# Side-chain replacements in a minibinder against an L,D-transpeptidase domain

Target, an L,D-TPase catalytic domain-containing protein: MHTAISAKFINITAAALMGSALLFGANAAHAANSIVARVSLSQQVMEVSVDGRPTFAWKVSTGDRAHVTPTGSFKPTRMHEMWYSKKYDNAPMPHSVFFSGGYAVHATYAIKRLGQPASHGCVRLHPDNAADFYQLVETFGAANTSIVIVK

Starting binder, 66 residues: SRDEELADLRRRYRLAQRRLRVAYRFLAEMRNDPDFEEYRRSFIKYIRRVEEDLADLEIEIRRAEA

Predicted starting complex, target first:
């Protein structure tokens, strides 16, 4: 008689977070990773969680095959309501949230092209969504925001 | 509450103002750039929609202030 023990792998991180957070000023204004923006290069979608709650799912355009957007876990490094890229002929980058060197999340007005890789490596958003993301980072703080880019 | 409703409406109004201001800065830089043609139609539709949002929010704010 073969008894298969079904190993249910429950994500323990939620229970560990509740247990760990009890000892450190959880009453601070905002905790680390209050904003998590997860970018899927294969799906061309950014999913945004606010205080651990899935809140938005936005189409993006990331880097094309010649200019692949870097994968990894990043934090905002600087923000500009408008930035002009010297590398690309002073191209305007509205609502820029930089996360690694010259890579940023920013708005595009080429809205119909969203959903496919088309940039030189930046993560492009619909202008409403870029403005909303910019405001989330302003409100919660760069230290409490993670930008996680996965294949 | 009415105070929470007004605060939310005013926040949304300021965000719409920011969206419009940023769009006009983009236009000032790009209006004579040949690359602008590829997104001119989408851009104009976007600005019109944001202007409509501002007008609607003004009405809602005045109503809530009464």
């Amino acid at each position: 008689m073969h008894t298969a023990i079904s190993a249910k792998f429950i994500n323990i991180t939620a229970a560990a977070l509740m247990g760990s957070a009890l000892l450190f000023g959880a009453n601070a204004a905002h905790a680390a990773n209050s904003i998590v923006a997860r970018v899927s290069l294969s799906q061309q979608v950014m999913e945004v969680s606010v205080d651990g709650r899935p809140t938005f799912a936005w189409k993006v355009s990331t880097g094309d095959r010649a200019h692949v957007t870097p994968t990894g876990s990043f934090k905002p490094t600087r923000m500009h309501e408008m930035w002009y890229s010297k590398k690309y002929d002073n191209a305007p980058m509205p609502h820029s949230v930089f996360f690694s060197g010259g890579y940023a999340v920013h708005a595009t007005y080429a809205i119909k092209r969203l959903g496919q890789p088309a940039s030189h490596g930046c993560v492009r958003l619909h202008p409403d969504n870029a403005a909303d993301f910019y405001q989330l980072v302003e409100t919660f703080g760069a230290a409490n925001t993670s930008i996680v880019i996965v294949k | 509450s009415r105070d929470e409703e007004l605060a939310d409406l005013r926040r949304r109004y300021r965000l719409a103002q920011r969206r419009l201001r940023v769009a006009y800065r983009f236009l000032a830089e790009m209006r004579n750039d040949p690359d602008f043609e590829e997104y001119r139609r989408s851009f104009i539709k976007y600005i019109r929609r944001v202007e409509e949002d501002l007008a609607d929010l003004e009405i809602e704010i005045r109503r809530a202030e009464a």

The binder laid two helices, joined by a loop, across the site. The target presented hydrophobic surface at Met82, Pro92, Pro94 and Tyr109, with acidic groups at Glu81, Asp128 and Asp132. All structures and binding outcomes here came from computation, and none was measured. Each design was made from and compared with the parent, the best binder up to that point. All replacements were in the binder.

## Design 1: p.Met30Ile and p.Phe36Tyr

Met30 in the first helix rested on target Pro92, while Phe36 in the second had no lasting contact. Predicted binding was much weaker, and no reliable pose emerged. Branched isoleucine may have fitted less well than flexible methionine, although either replacement could have been responsible.

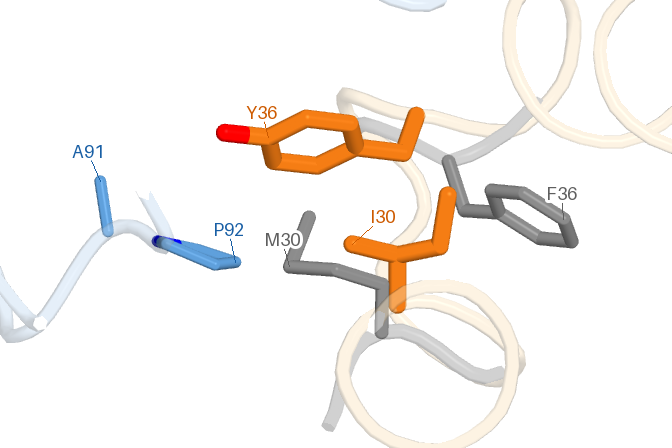
Superposed view of p.Met30Ile and p.Phe36Tyr near target Ala91 and Pro92, with old side chains gray, new ones orange and target residues blue. These views use one predicted model apiece and draw its polar contacts as dashes; the text follows the consensus of the predictions, so the two can differ.

## Design 2: p.Arg19Glu and p.Tyr46Val

Arg19 in the first helix formed salt bridges with target Asp128 and Asp132. Tyr46 in the second lay against target Tyr109, His126 and Pro127 and hydrogen-bonded to Asp128. Predicted affinity fell sharply, and the binder could not be placed with confidence. Charge repulsion from glutamate and loss of the aromatic ring were both plausible causes.

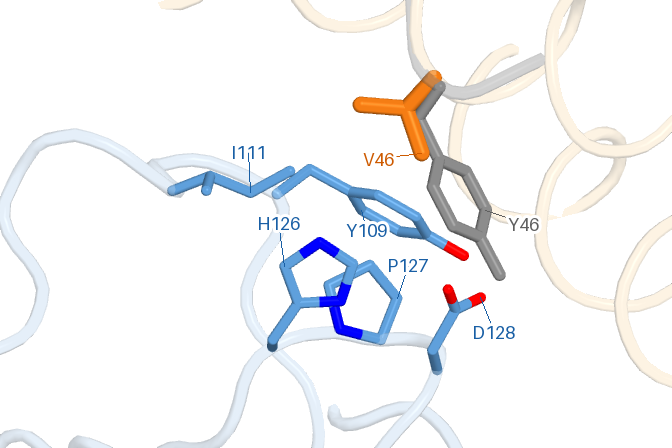
Superposed view of p.Tyr46Val near target Tyr109, His126, Pro127 and Asp128.

## Design 3: p.Arg18Phe

Arg18 in the first helix paired with target Glu81 and Glu138 and leaned on His95 and Tyr134. The predicted effect was positive, and this design became the parent. Phenylalanine gave up both salt bridges but packed against target Glu81, His95, Ala131 and Tyr134, while binder Leu15 gained contact with target Gln135. Covering this patch with a nonpolar ring was probably worth more than the ion pairs.

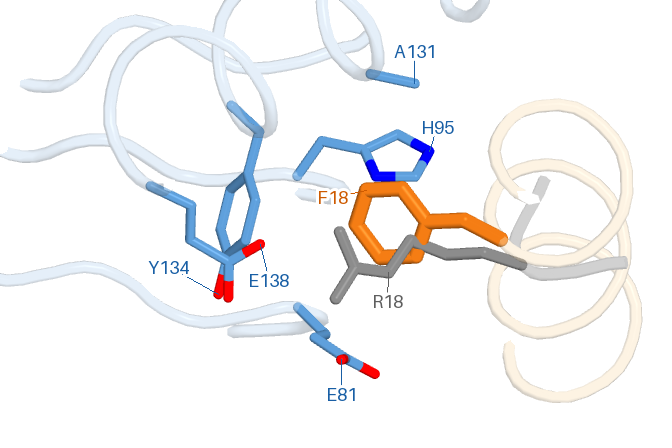
p.Arg18Phe among target Glu81, His95, Ala131, Tyr134 and Glu138.

## Design 4: p.Arg19Glu and p.Phe43Tyr

Arg19 bridged target Asp128 and Asp132, and Phe43 in the second helix sat against target Tyr109. By the model, this design was far less likely to bind, and its pose was uncertain. A second steep decline with Glu19 pointed to repulsion from the aspartates, though the added hydroxyl at 43 could have contributed.

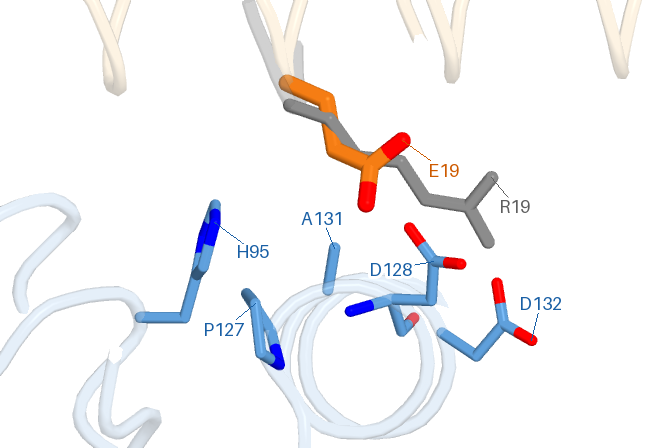
Superposed view of p.Arg19Glu near target Asp128, Ala131 and Asp132.

## Design 5: p.Arg11His and p.Arg25Trp

In the first helix, Arg11 had no stable contact and Arg25 lay on target Met82. The pair was expected to hurt badly. The binder shifted, neither new residue held a contact, and binder Glu38 lost its salt bridge to target Arg113. Tryptophan may have been too bulky beside Met82, but was not tested alone.

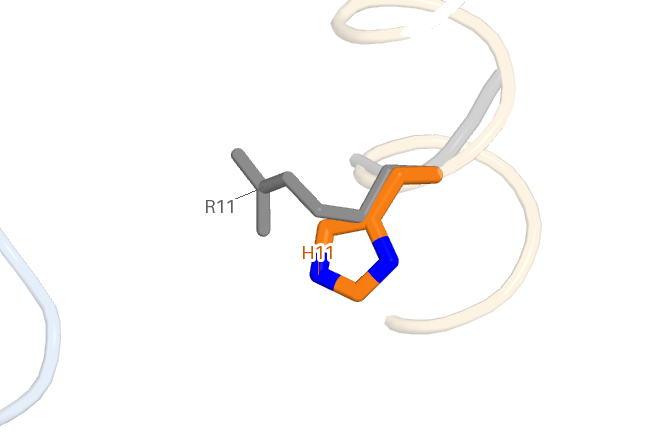
Superposed view of p.Arg11His, with no target residue near enough to draw.

## Design 6: p.Arg63Glu

Arg63, near the end of the second helix, lay away from the target. Predicted binding was essentially unchanged, and the parent was kept. Glutamate made no contact either, which probably explained why the charge reversal was tolerated.

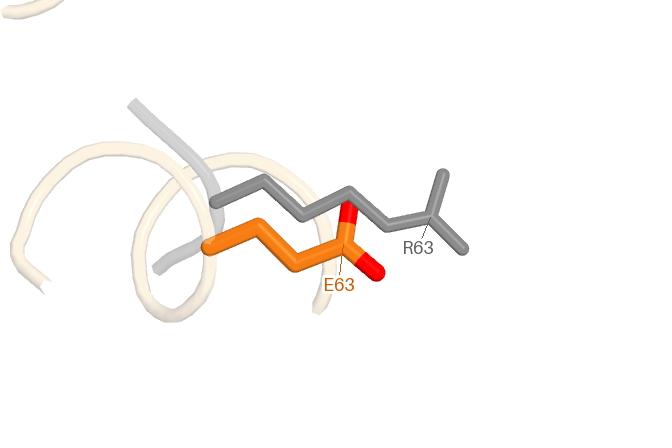
p.Arg63Glu, with no target residue near enough to draw.

## Design 7: p.Arg12Trp and p.Leu15Ile

In the first helix, Arg12 made no consistent contact, while Leu15 touched target Ala131, Asp132 and Gln135. The predicted effect was strongly negative, leaving no trustworthy pose. The contacts did not explain so large an effect.

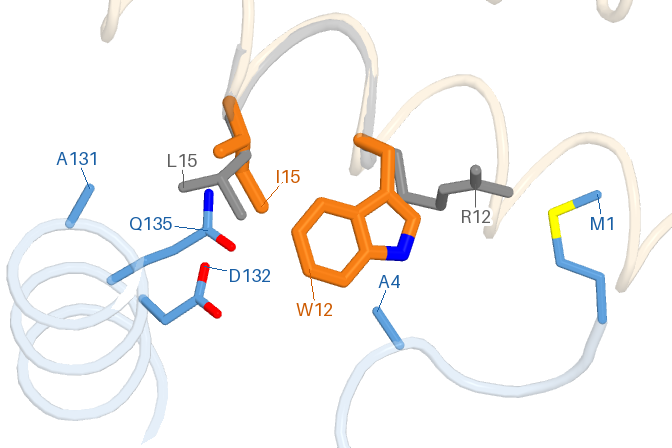
Superposed view of p.Arg12Trp and p.Leu15Ile near target Met1, Ala4, Ala131, Asp132 and Gln135.

## Design 8: p.Phe18Val and p.Glu29Ser

Phe18 covered the patch around target His95, and Glu29 in the first helix hydrogen-bonded to target Tyr84. Predicted affinity held about level, so the parent stayed. Valine only grazed target Glu81 and His95, and serine brushed Tyr84, Asn90 and Pro92. At least in this pairing, position 18 did not appear to need a ring.

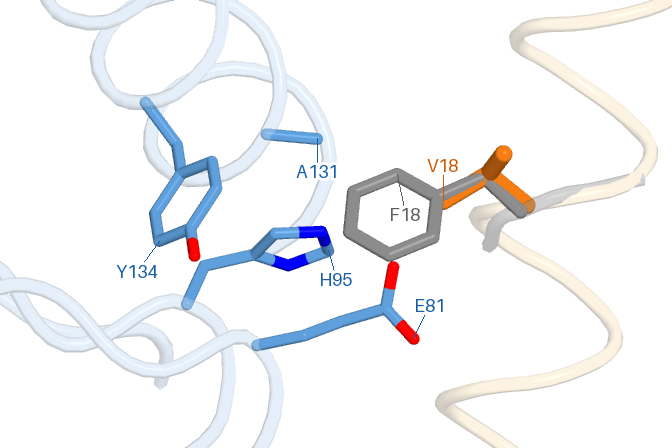
p.Phe18Val near target Glu81, His95, Ala131 and Tyr134.

## Design 9: p.Arg25Gln and p.Asp33Arg

Arg25 rested on target Met82, and Asp33 in the loop had no regular partner. Predicted affinity rose, and both replacements passed into the new parent. Gln25 kept the Met82 contact, while Arg33 formed a salt bridge and a backbone hydrogen bond with target Asp89. Binder Glu29 also gained contacts with target Asn90 and Pro92. The new charge pair was a plausible reason, but the two replacements were not separated.

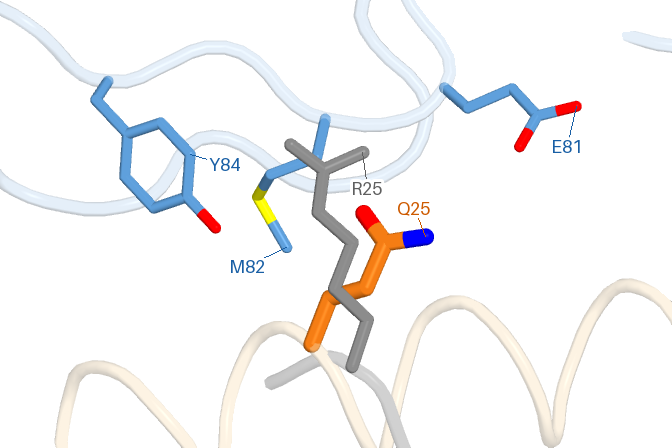
p.Arg25Gln near target Glu81, Met82 and Tyr84.

## Design 10: p.Glu29Ala

Glu29 touched target Tyr84 and Pro92 and hydrogen-bonded to Asn90. The predicted effect was neutral, and the replacement was not kept. Alanine scarcely reached Tyr84 and Pro92, suggesting that the glutamate's contacts had added little.

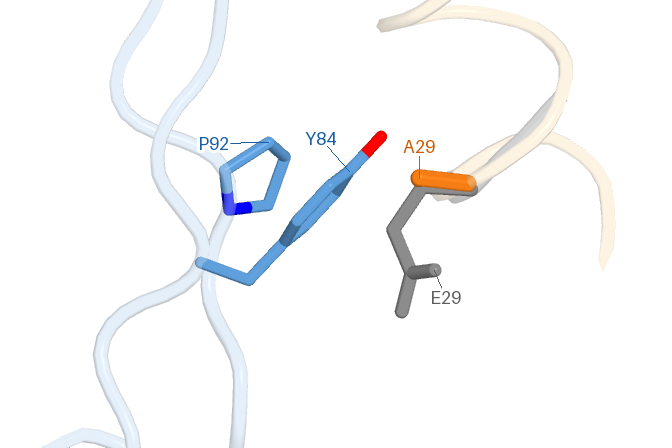
Superposed view of p.Glu29Ala near target Tyr84 and Pro92.

## Design 11: p.Met30Phe and p.Phe43Pro

Met30 lay on target Pro92, and Phe43 on target Tyr109. Predicted binding was far weaker. Phe30 held no contact, and although Pro43 still touched Tyr109, binder Tyr39 no longer did. Proline lacks a backbone amide hydrogen and may have distorted the second helix, and the lost Pro92 contact may also have mattered.

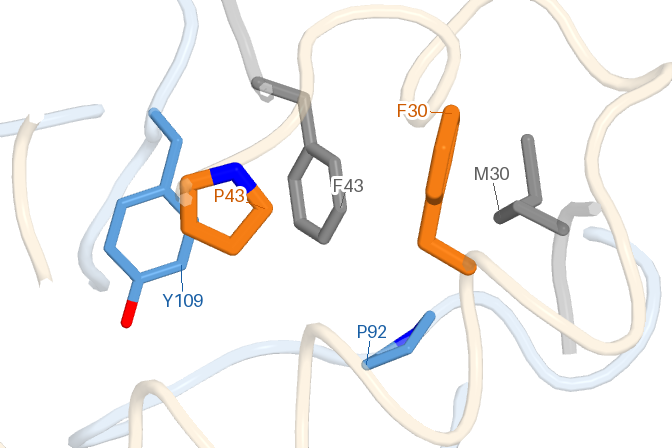
p.Met30Phe and p.Phe43Pro near target Pro92 and Tyr109.

## Design 12: p.Phe18Gln

Phe18 packed against target Glu81, His95, Ala131, Tyr134 and Gln135. This replacement was expected to hurt. Glutamine hydrogen-bonded to Glu81 and His95 but left the rest uncovered, and binder Arg19 lost part of its hold on target Asp128. Taken with arginine and valine, this suggested that nonpolar character mattered more here than polar bonds.

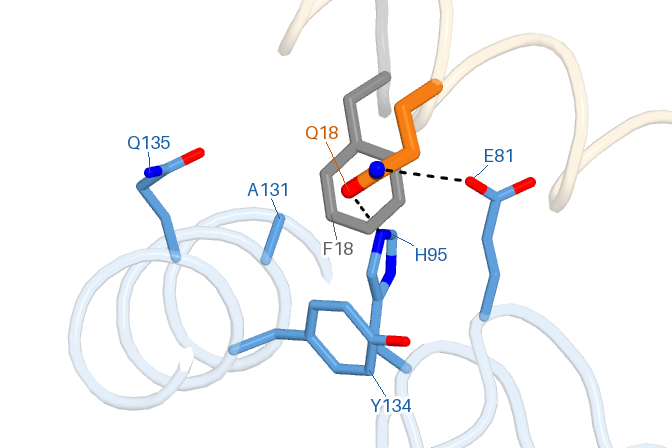
p.Phe18Gln among target Glu81, His95, Ala131, Tyr134 and Gln135.

## Design 13: p.Glu38Trp and p.Tyr39Val

Early in the second helix, Glu38 paired with target Arg113, and Tyr39 touched target Tyr109 and Ala110. By the model, the design was about as likely to bind as the parent, which was retained. Tryptophan merely skimmed Arg113, valine kept both contacts, and binder Ser42 gained a hydrogen bond to the Tyr109 backbone. The salt bridge seemed dispensable.

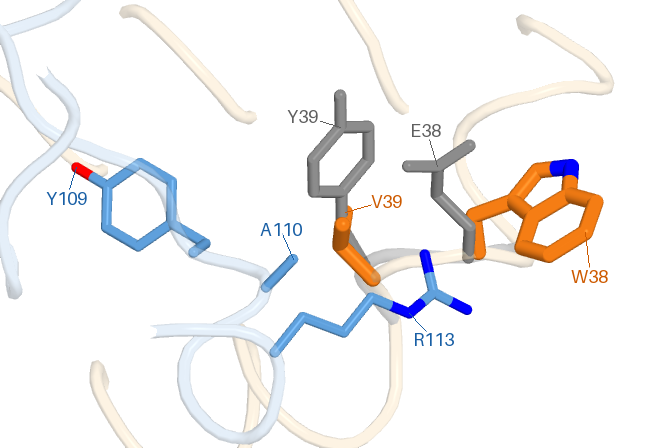
Superposed view of p.Glu38Trp and p.Tyr39Val near target Tyr109, Ala110 and Arg113.

## Design 14: p.Leu15His

Leu15 rested against target Ala131. Predicted affinity hardly moved, and the parent stood. Histidine hydrogen-bonded to target Asp132, while binder Arg19 lost its salt bridge to that residue, so one polar contact may simply have replaced another.

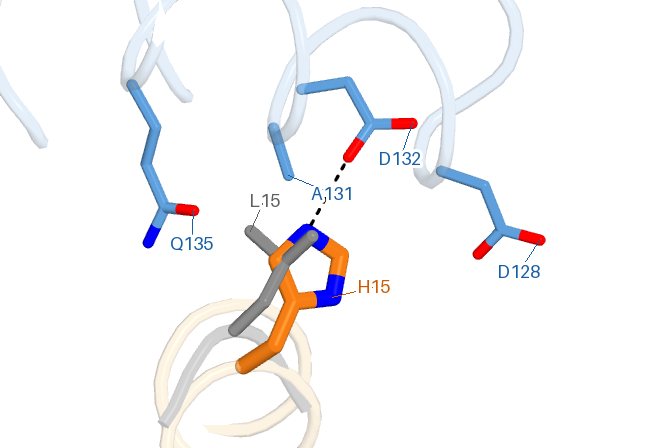
p.Leu15His near target Asp128, Ala131, Asp132 and Gln135.

## Design 15: p.Arg21Lys and p.Ser42Asp

Arg21 in the first helix paired with target Glu81, and Ser42 in the second lightly touched target Tyr109 and Ile111. Predicted binding stayed similar, and neither replacement was adopted. Lysine preserved the salt bridge, as suited another long cation, and aspartate lay against target Lys112.

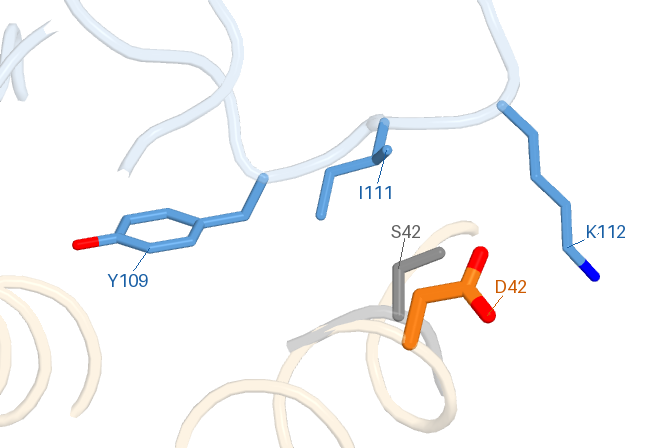
p.Ser42Asp near target Tyr109, Ile111 and Lys112.

## Design 16: p.Glu38Gln and p.Ser42Ala

Glu38 formed its salt bridge with target Arg113, and Ser42 sat at the fringe of target Tyr109. The pair was expected neither to help nor to hurt, and was dropped. Glutamine lost the contact and alanine just reached Tyr109, again implying that both positions were peripheral.

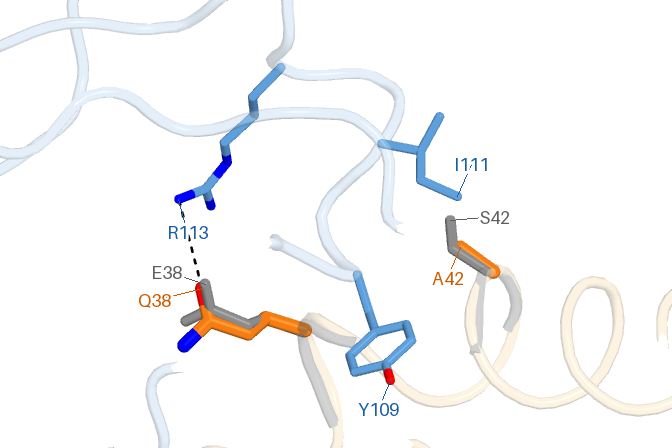
p.Glu38Gln and p.Ser42Ala near target Tyr109, Ile111 and Arg113.

## Design 17: p.Arg19Ser and p.Val22Gln

Arg19 engaged target Asp128 and Asp132, and Val22, a helical turn away, nestled against target Glu81, Pro94 and His95. Predicted affinity fell steeply, with no dependable pose. Serine could not supply the charge pairs, and glutamine put a polar group at a snug packing position. Either might have sufficed.

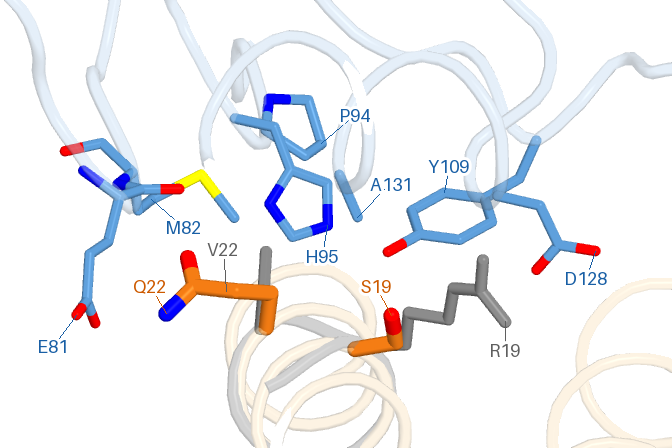
Superposed view of p.Arg19Ser and p.Val22Gln near target Glu81, Pro94, His95 and Asp128.

## Design 18: p.Leu15Ala and p.Glu29Ile

Leu15 touched target Ala131, and Glu29 contacted target Tyr84, Asn90 and Pro92. The predicted effect was negligible, leaving the parent in place. Alanine grazed target Gln135, and isoleucine packed on Tyr84 and Pro92 without the hydrogen bond. Both positions again seemed permissive.

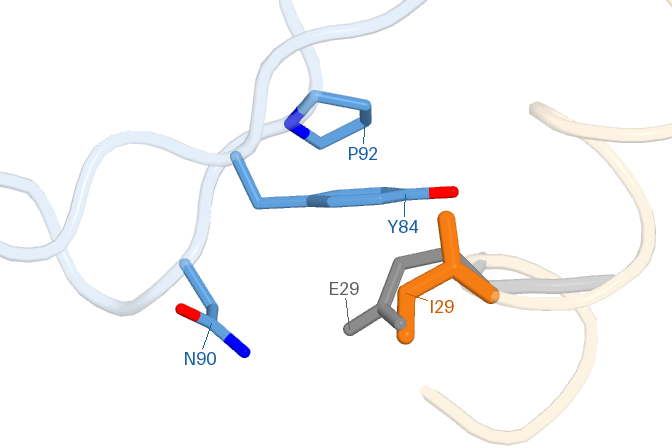
p.Glu29Ile near target Tyr84, Asn90 and Pro92.

## Final sequence

Design 9 was the best overall, carrying p.Arg18Phe, p.Arg25Gln and p.Asp33Arg. Its predicted binding was much stronger than that of the starting binder, and its interface was modelled with confidence.

Final binder: SRDEELADLRRRYRLAQFRLRVAYQFLAEMRNRPDFEEYRRSFIKYIRRVEEDLADLEIEIRRAEA

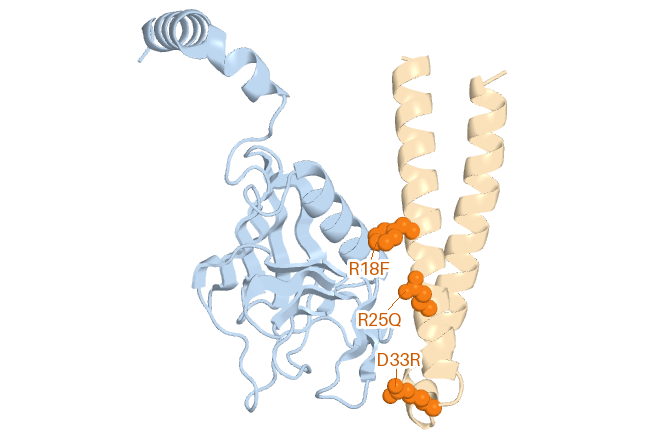
The final complex, with the target pale blue, the binder pale orange and the side chains that differ from the start as orange spheres.

## What the target wanted from a binder

The predictions favored a nonpolar residue at binder position 18, against target His95 and Tyr134. Phenylalanine outperformed arginine and glutamine, and valine was tolerated in one pairing. They also favored Gln25 on target Met82 together with Arg33 beside target Asp89.

The predictions supported keeping Arg19 at the target's Asp128 and Asp132, Val22 against Pro94, Met30 on Pro92, and aromatic Phe43 and Tyr46 around Tyr109. Every design that altered one of these fared far worse, though always with a second replacement. Binder Ala23, Phe26 and Arg49 also contacted the target but went untested. Position 21 accepted either arginine or lysine opposite target Glu81, and positions 29, 38, 39, 42 and 63 tolerated change, as did 15 with histidine or alanine.

The predictions argued against glutamine at 18 and, on paired evidence only, against losing the positive charge at 19, tryptophan at 12 or 25, and proline within the second helix.